Substitutions in a nanobody against a DUF3224 protein

The target was a DUF3224 domain-containing protein from Pseudonocardiaceae, possibly one domain of a longer chain. The site covered several beta strands, their neighbouring loops and a short helical stretch. All structures and binding outcomes here came from computation, not measurement.

Target sequence: MSTNSYTVTSWDEHVVAGSDTGPHYAHAHATSTYRGVIEGTASVDYLLYYDEATAHGGQRAPGYERVEGSVAGRSGTFVLRHDVAYTANGISDRFTVVPGSATGELAGLEGSGTAASANETVPYTFDYHLPEGGTDSVDPRGGA

Starting nanobody: EVQLVESGGGLVQAGGSLRLSCVASGIRIAFGVYAWYRQPPGNERDWVATIAGGETNYADSVKGRFTVSRDNAKNTLYLQMNSLEPEDTATYYCWDFIRRIWGQGTLVTVSS

The two are predicted to dock like this:
Amino acid sequence: MSTNSYTVTSWDEHVVAGSDTGPHYAHAHATSTYRGVIEGTASVDYLLYYDEATAHGGQRAPGYERVEGSVAGRSGTFVLRHDVAYTANGISDRFTVVPGSATGELAGLEGSGTAASANETVPYTFDYHLPEGGTDSVDPRGGA
Amino acid sequence: EVQLVESGGGLVQAGGSLRLSCVASGIRIAFGVYAWYRQPPGNERDWVATIAGGETNYADSVKGRFTVSRDNAKNTLYLQMNSLEPEDTATYYCWDFIRRIWGQGTLVTVSS
């Protein structure tokens, strides 16, 4: 298994409300590439609040990320809900799979994880559960 | 699109000084956590200094010689490098911890 990591590949950000020179919040749209237990590409949308506290990582940013690829070799899409803090030591993120969001071979995926890094490559943990028969099996009338 | 552009690198004699600049666009550097890293020829990127709000931190190898600062009006991050040594030869990058983006780098060569 490769090391579990992701890298942000693009970032676009626009002020939504507030002052350019004071407190404000912005919408960011970013893209990423995942390696490891999660393999694939993703896009994430954050709402970022900026003030004096965010210079020290005082605010956490919510986001939703849609991942297209695989988890442990099973293919599909799923959505992660993020809660990211920014600190002098980099980022600290807690994320969970949005219940019911997964498609394809990932239907029923549940899980959560963390990520933290001061570097471009961000290692992550991901504890997940896939239902037995996460394939598109028809109901065979239970163990006949 | 968010971008960071470094400048100010060049050739300098040992014992000399340089000031590097990192100009940001698409974001405000007053808000966030920024760092300088350097990549010596043939080596990995090494952390140099971090600035977050009013706090600064430095790698042991540069303490007392390098100073990180920012000018919010110019949307620019600075690295003042004094008492340069040949070991400081590297490409220097600025880094945005929130957006996780790098600049393109600026080369500093310190000759003996």

Numbering is sequential along each chain, rather than by an antibody scheme. In the starting model, the binder's CDR3 lay against target strand residues including Trp11, Glu13 and Tyr50, CDR1 reached the loop around Asp20, and CDR2 met Ala55 and Ala88. A script made each variant from the best design so far, called the template.

In the computational screen, arginine 28 to phenylalanine in CDR1 was predicted to leave binding about unchanged. The arginine had formed a salt bridge and a hydrogen bond with target Asp20, whereas the ring rested against Val15, Asp20 and His24. Binder Tyr37 also lost its hydrogen bond to target Asn119. New packing may have offset the polar losses, and the template stayed as it was.

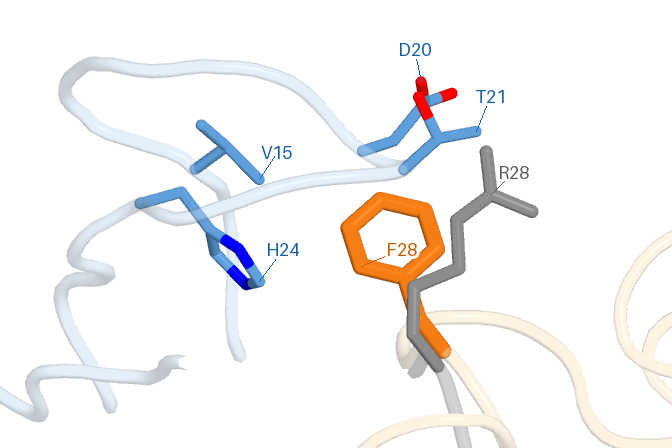
Arginine 28 (gray) to phenylalanine (orange), with target Val15, Asp20, Thr21 and His24 in blue. Only one of the repeated predictions is pictured each time, with dashes for its possible hydrogen bonds; the text counts only contacts that most of the models share.

As a result of changing arginine 99 to phenylalanine in CDR3, predicted affinity fell sharply. Arg99 had lain against target Trp11 and Tyr50, paired with Glu13 and hydrogen-bonded to Tyr50. The variant could not be placed reliably on the target, plausibly because a rigid, uncharged ring could replace neither polar interaction.

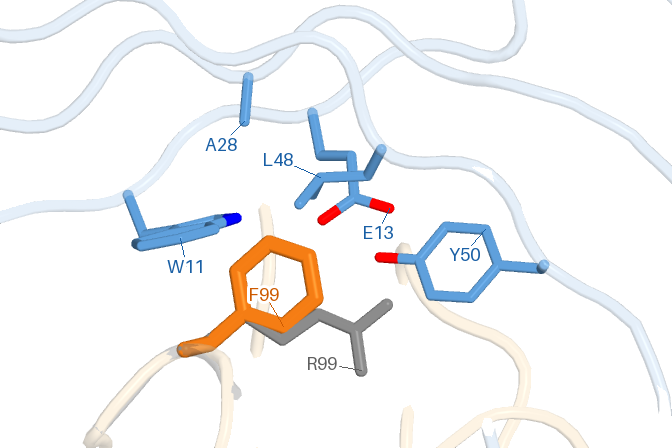
Arginine 99 to phenylalanine, overlaid on the template's pose, with target Trp11, Glu13 and Tyr50.

Modelled binding deteriorated after arginine 100 to lysine in CDR3. Arginine had hydrogen-bonded to target Tyr6 and touched Val8 and Ile91, while lysine only packed against Ile91 and Val122. The bond from binder Tyr37 to target Asn119 disappeared too. Positive charge alone was apparently not enough.

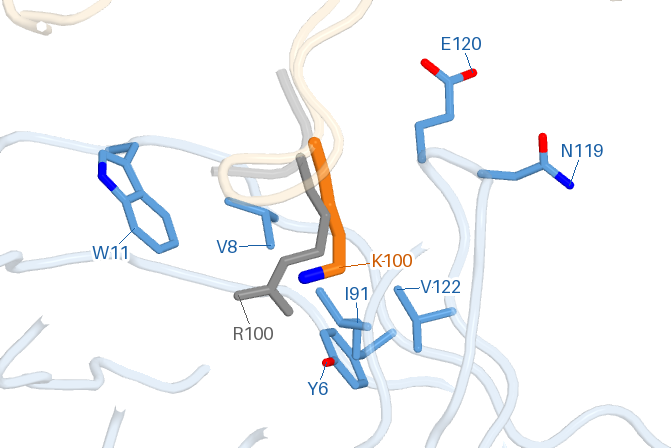
Arginine 100 to lysine, with target Tyr6, Val8, Ile91 and Val122.

The model said that alanine 30 to lysine in CDR1 strengthened the interface. Alanine had only grazed target Ala55, but lysine reached the backbone of Thr21 and formed a hydrogen bond, probably helping to anchor CDR1 to that loop. Binder Phe31 also gained contact with target Thr21, and binder Val33 with target Ala55. This variant became the template.

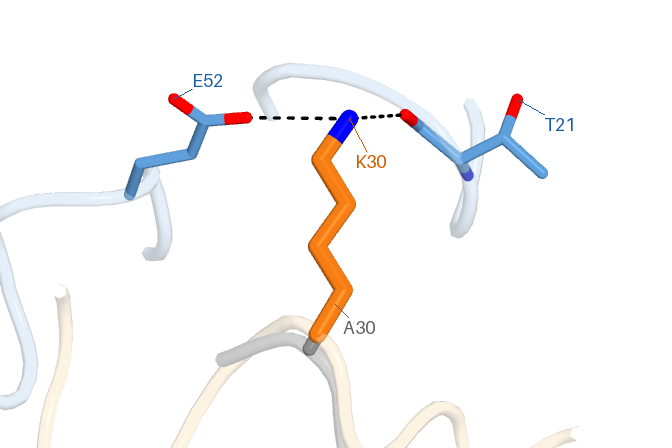
Alanine 30 to lysine, with target Thr21 and Glu52.

Glutamate 55 to aspartate in CDR2 was predicted to make little difference to binding. Glutamate had leaned against target His56, and the shorter acid hydrogen-bonded to it instead. That looked like an even trade, and the template kept Glu55.

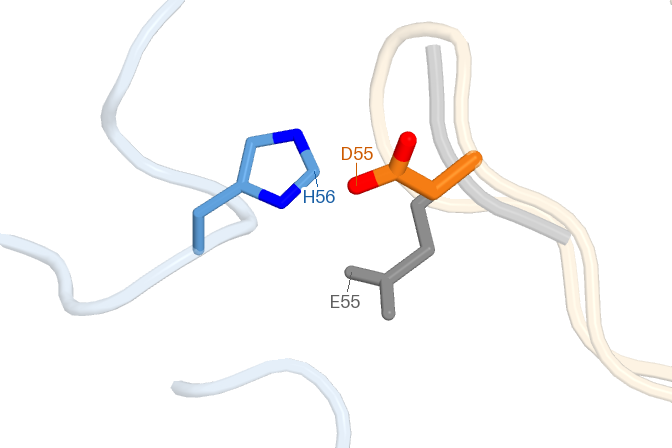
Glutamate 55 to aspartate beside target His56, with the earlier binder overlaid on the new pose.

With phenylalanine 31 to serine in CDR1, computed affinity decreased. The ring had nestled among target Thr21, Gly22, His24, Tyr50 and Asp51, and serine retained only Tyr50. A small polar side chain presumably could not bridge these separate stretches of the target, so Phe31 stayed.

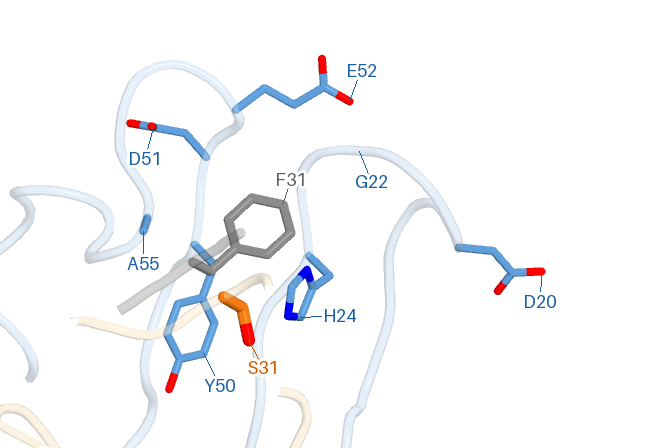
Phenylalanine 31 to serine, with target Gly22, His24, Tyr50 and Asp51.

Predicted binding worsened after lysine 30 to tyrosine. The hydrogen bond to the target's Thr21 backbone gave way to packing against Glu52. Binder Arg28 also stopped packing against target Asp20, although binder Arg99 gained packing with target Tyr50. The hold on the Thr21 loop seemed to be worth more than the new contacts.

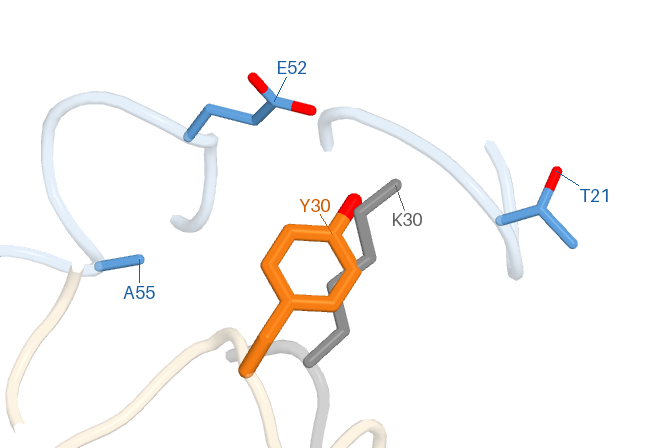
Lysine 30 to tyrosine, with target Thr21, Glu52 and Ala55.

According to the model, arginine 99 to leucine weakened the interface. Leucine touched target Glu13 but gave up the salt bridge, the Trp11 contact and the hydrogen bond to Tyr50. Elsewhere, binder Gly32 and Asn57 gained hydrogen bonds to target Ala55 and Asn89 respectively, while binder Lys30 lost its bond to Thr21. Those gains apparently could not make up for putting a hydrocarbon beside a carboxylate.

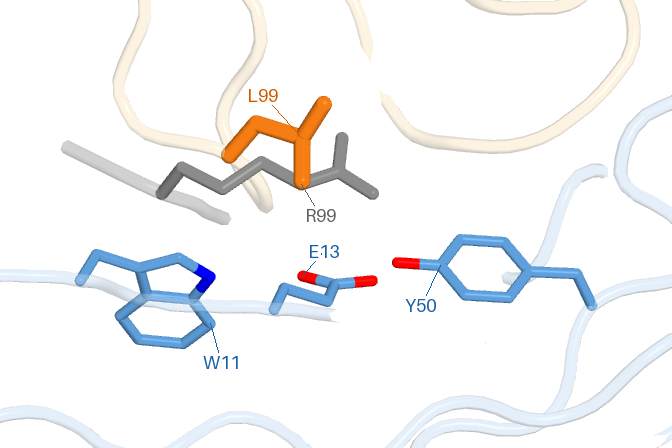
Arginine 99 to leucine, with target Trp11, Glu13 and Tyr50.

In the screen, isoleucine 98 to methionine in CDR3 was predicted to leave binding much the same. Methionine kept the contact with target Tyr86 and exchanged Trp11 for Tyr50, while binder Val33 and Phe97 shed some packing. Either hydrophobic side chain seemed to suit this aromatic patch, and Ile98 was retained.

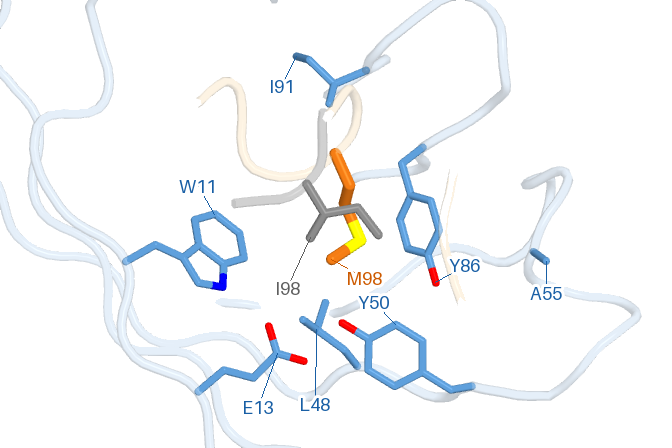
Isoleucine 98 to methionine, with target Trp11, Tyr50 and Tyr86.

When arginine 100 to lysine was repeated, now alongside Lys30, predicted affinity decreased. In this template arginine's only steady contact was target Val8, and lysine touched both Val8 and Val122. The contacts therefore did not explain the loss, though it matched the earlier result.

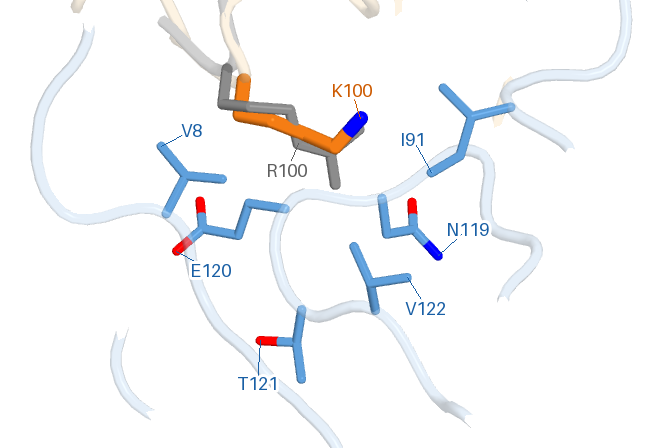
Arginine 100 to lysine, with target Val8, Ile91, Glu120 and Val122.

Computed binding remained comparable after threonine 50 to serine in CDR2. Threonine had touched target Ala88, while serine, a methyl group smaller, made no lasting contact with the target. That packing probably contributed little. The substitution was not carried forward.

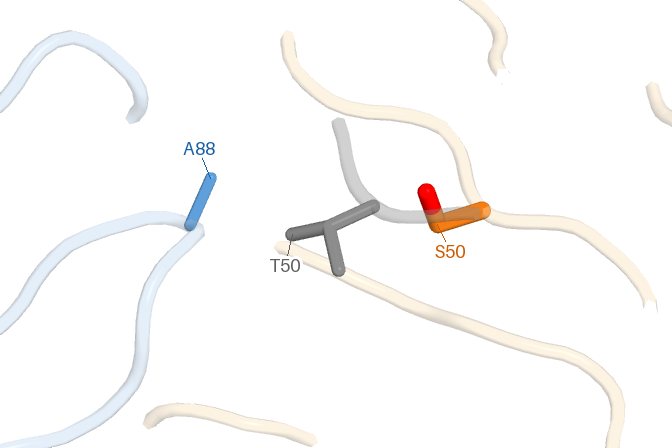
Threonine 50 to serine, with target Ala88.

The model indicated that valine 33 to phenylalanine in CDR1 strengthened the interface. The ring kept valine's contacts with target Ala55, Thr87 and Ala88 and extended to His56, Gly57 and Tyr86, suggesting that it filled spare room. Binder Gly53 gained a backbone hydrogen bond with target Ala55, while binder Phe97 lost touch with target Gly90. Phe33 joined Lys30 in the template.

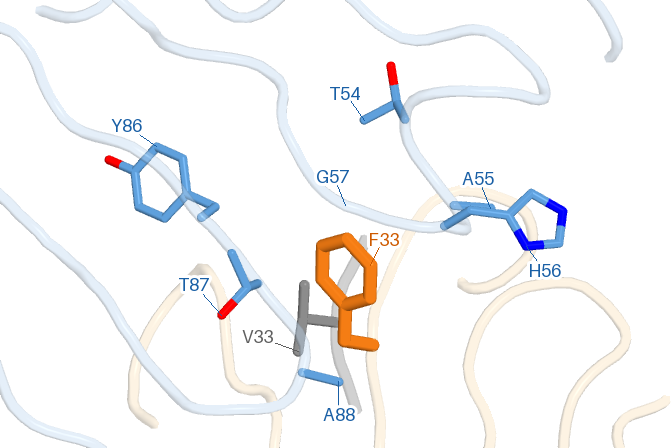
Valine 33 to phenylalanine, with target Ala55, His56, Gly57, Tyr86, Thr87 and Ala88.

Arginine 99 to tyrosine was predicted to weaken binding severely. Arginine had again engaged target Trp11, Glu13 and Tyr50, but the variant gave no dependable binding geometry to compare. Even with a hydroxyl, an aromatic ring appeared to be a poor substitute for a long, positively charged side chain.

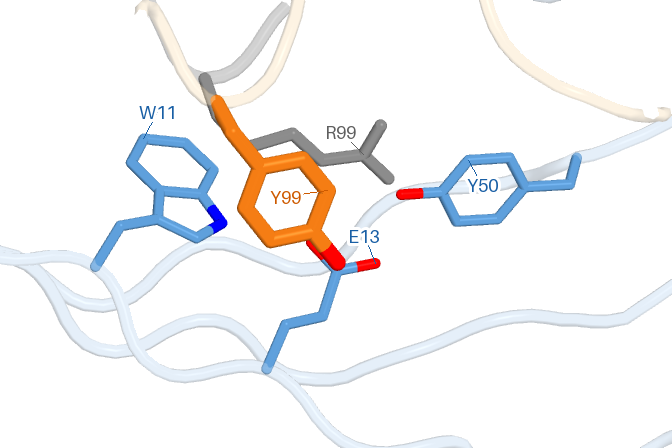
Arginine 99 to tyrosine, with target Trp11, Glu13 and Tyr50.

As a result of phenylalanine 33 to histidine, predicted affinity increased. Histidine packed only against target Ala88, but it hydrogen-bonded to the backbone of Thr87 and Ala88. Binder Phe97 regained target Gly90 and binder Arg100 reached Val122, while framework Trp102 lost its hydrogen bond to target Glu120. Satisfying the loop's polar backbone may have mattered more than broad packing. His33 went into the template.

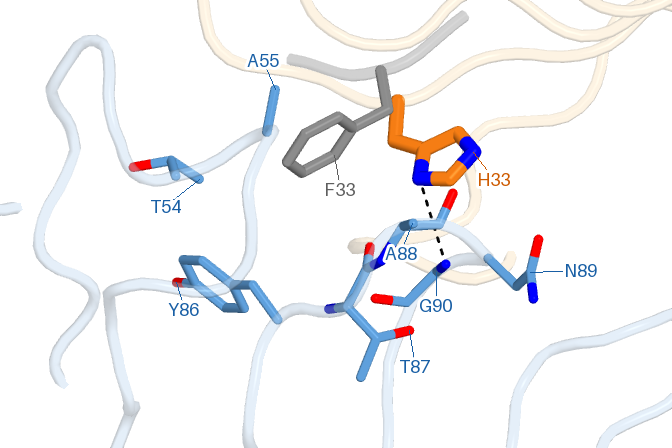
Phenylalanine 33 to histidine, with target Ala55, Tyr86, Thr87 and Ala88.

Modelled binding deteriorated greatly after lysine 30 to alanine, which restored the starting residue. The hydrogen bond to the target's Thr21 backbone vanished, and alanine found no stable partner. This supported the idea of lysine as an anchor, although the contacts did not show why removing it now had so large an effect.

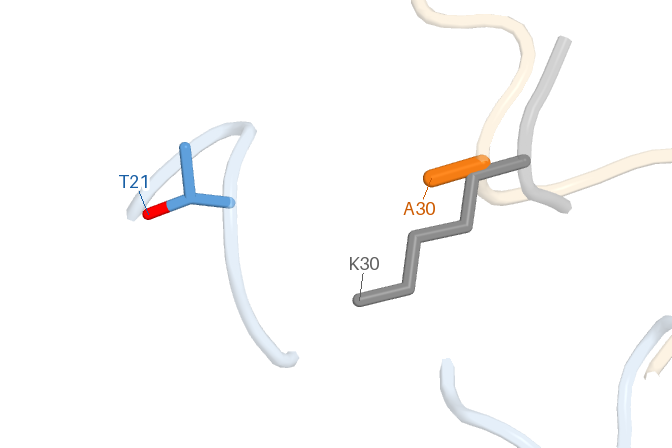
Lysine 30 to alanine, with target Thr21.

The model said that arginine 100 to methionine weakened the interface. Methionine preserved the packing against target Val8, Ile91 and Val122 but lacked the charge and the hydrogen bond to Tyr6. Together with the lysine variants, this suggested a preference for the guanidinium group itself. The Tyr6 bond was unlikely to be the whole reason, since arginine had also beaten lysine in a template without it.

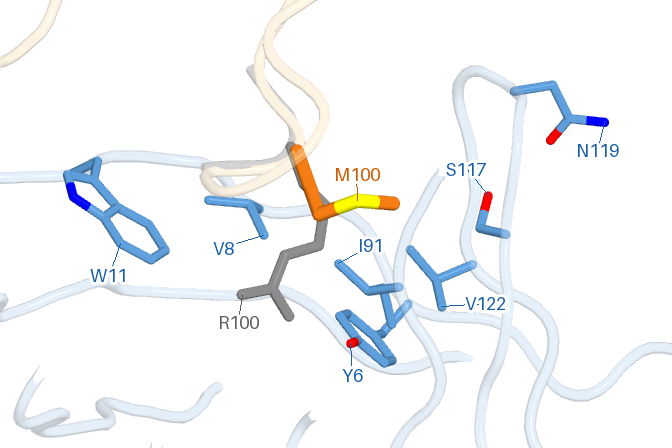
Arginine 100 to methionine, with target Tyr6, Val8, Ile91 and Val122.

The best design overall carried alanine 30 to lysine and valine 33 to histidine. It was predicted to bind far better than the starting nanobody, and its interface was modelled with confidence.

Final nanobody: EVQLVESGGGLVQAGGSLRLSCVASGIRIKFGHYAWYRQPPGNERDWVATIAGGETNYADSVKGRFTVSRDNAKNTLYLQMNSLEPEDTATYYCWDFIRRIWGQGTLVTVSS

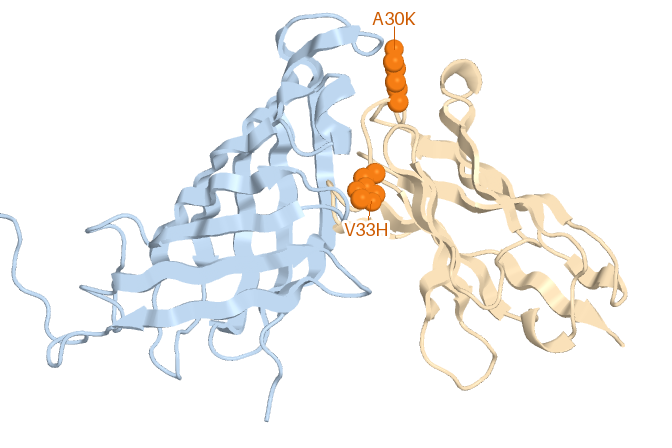
The final complex, with the target pale blue, the binder pale orange, and the substituted Lys30 and His33 as orange spheres.

Taken together, the predictions favored a binder that held the target's strands with CDR3 and the flanking loops with CDR1. In CDR3, that meant arginine at 99, pairing with target Glu13 beside Trp11 and Tyr50, and arginine at 100, lying across Val8, Ile91 and Val122 within reach of Tyr6. In CDR1, it meant a long hydrogen-bond donor, lysine, at 30 for the target's Thr21 backbone, a large ring at 31 against His24 and Tyr50, and a ring at 33, preferably histidine, for the backbone of Thr87 and Ala88.

Binder positions 28, 50, 55 and 98 each tolerated the one alternative tried, without a predicted gain. The changes to avoid were aromatic residues or leucine at 99, lysine or methionine at 100, serine at 31, and alanine or tyrosine at 30. At 30, 99 and 100, the predictions favored long, charged side chains able to reach a specific polar partner, and packing alone did not replace them.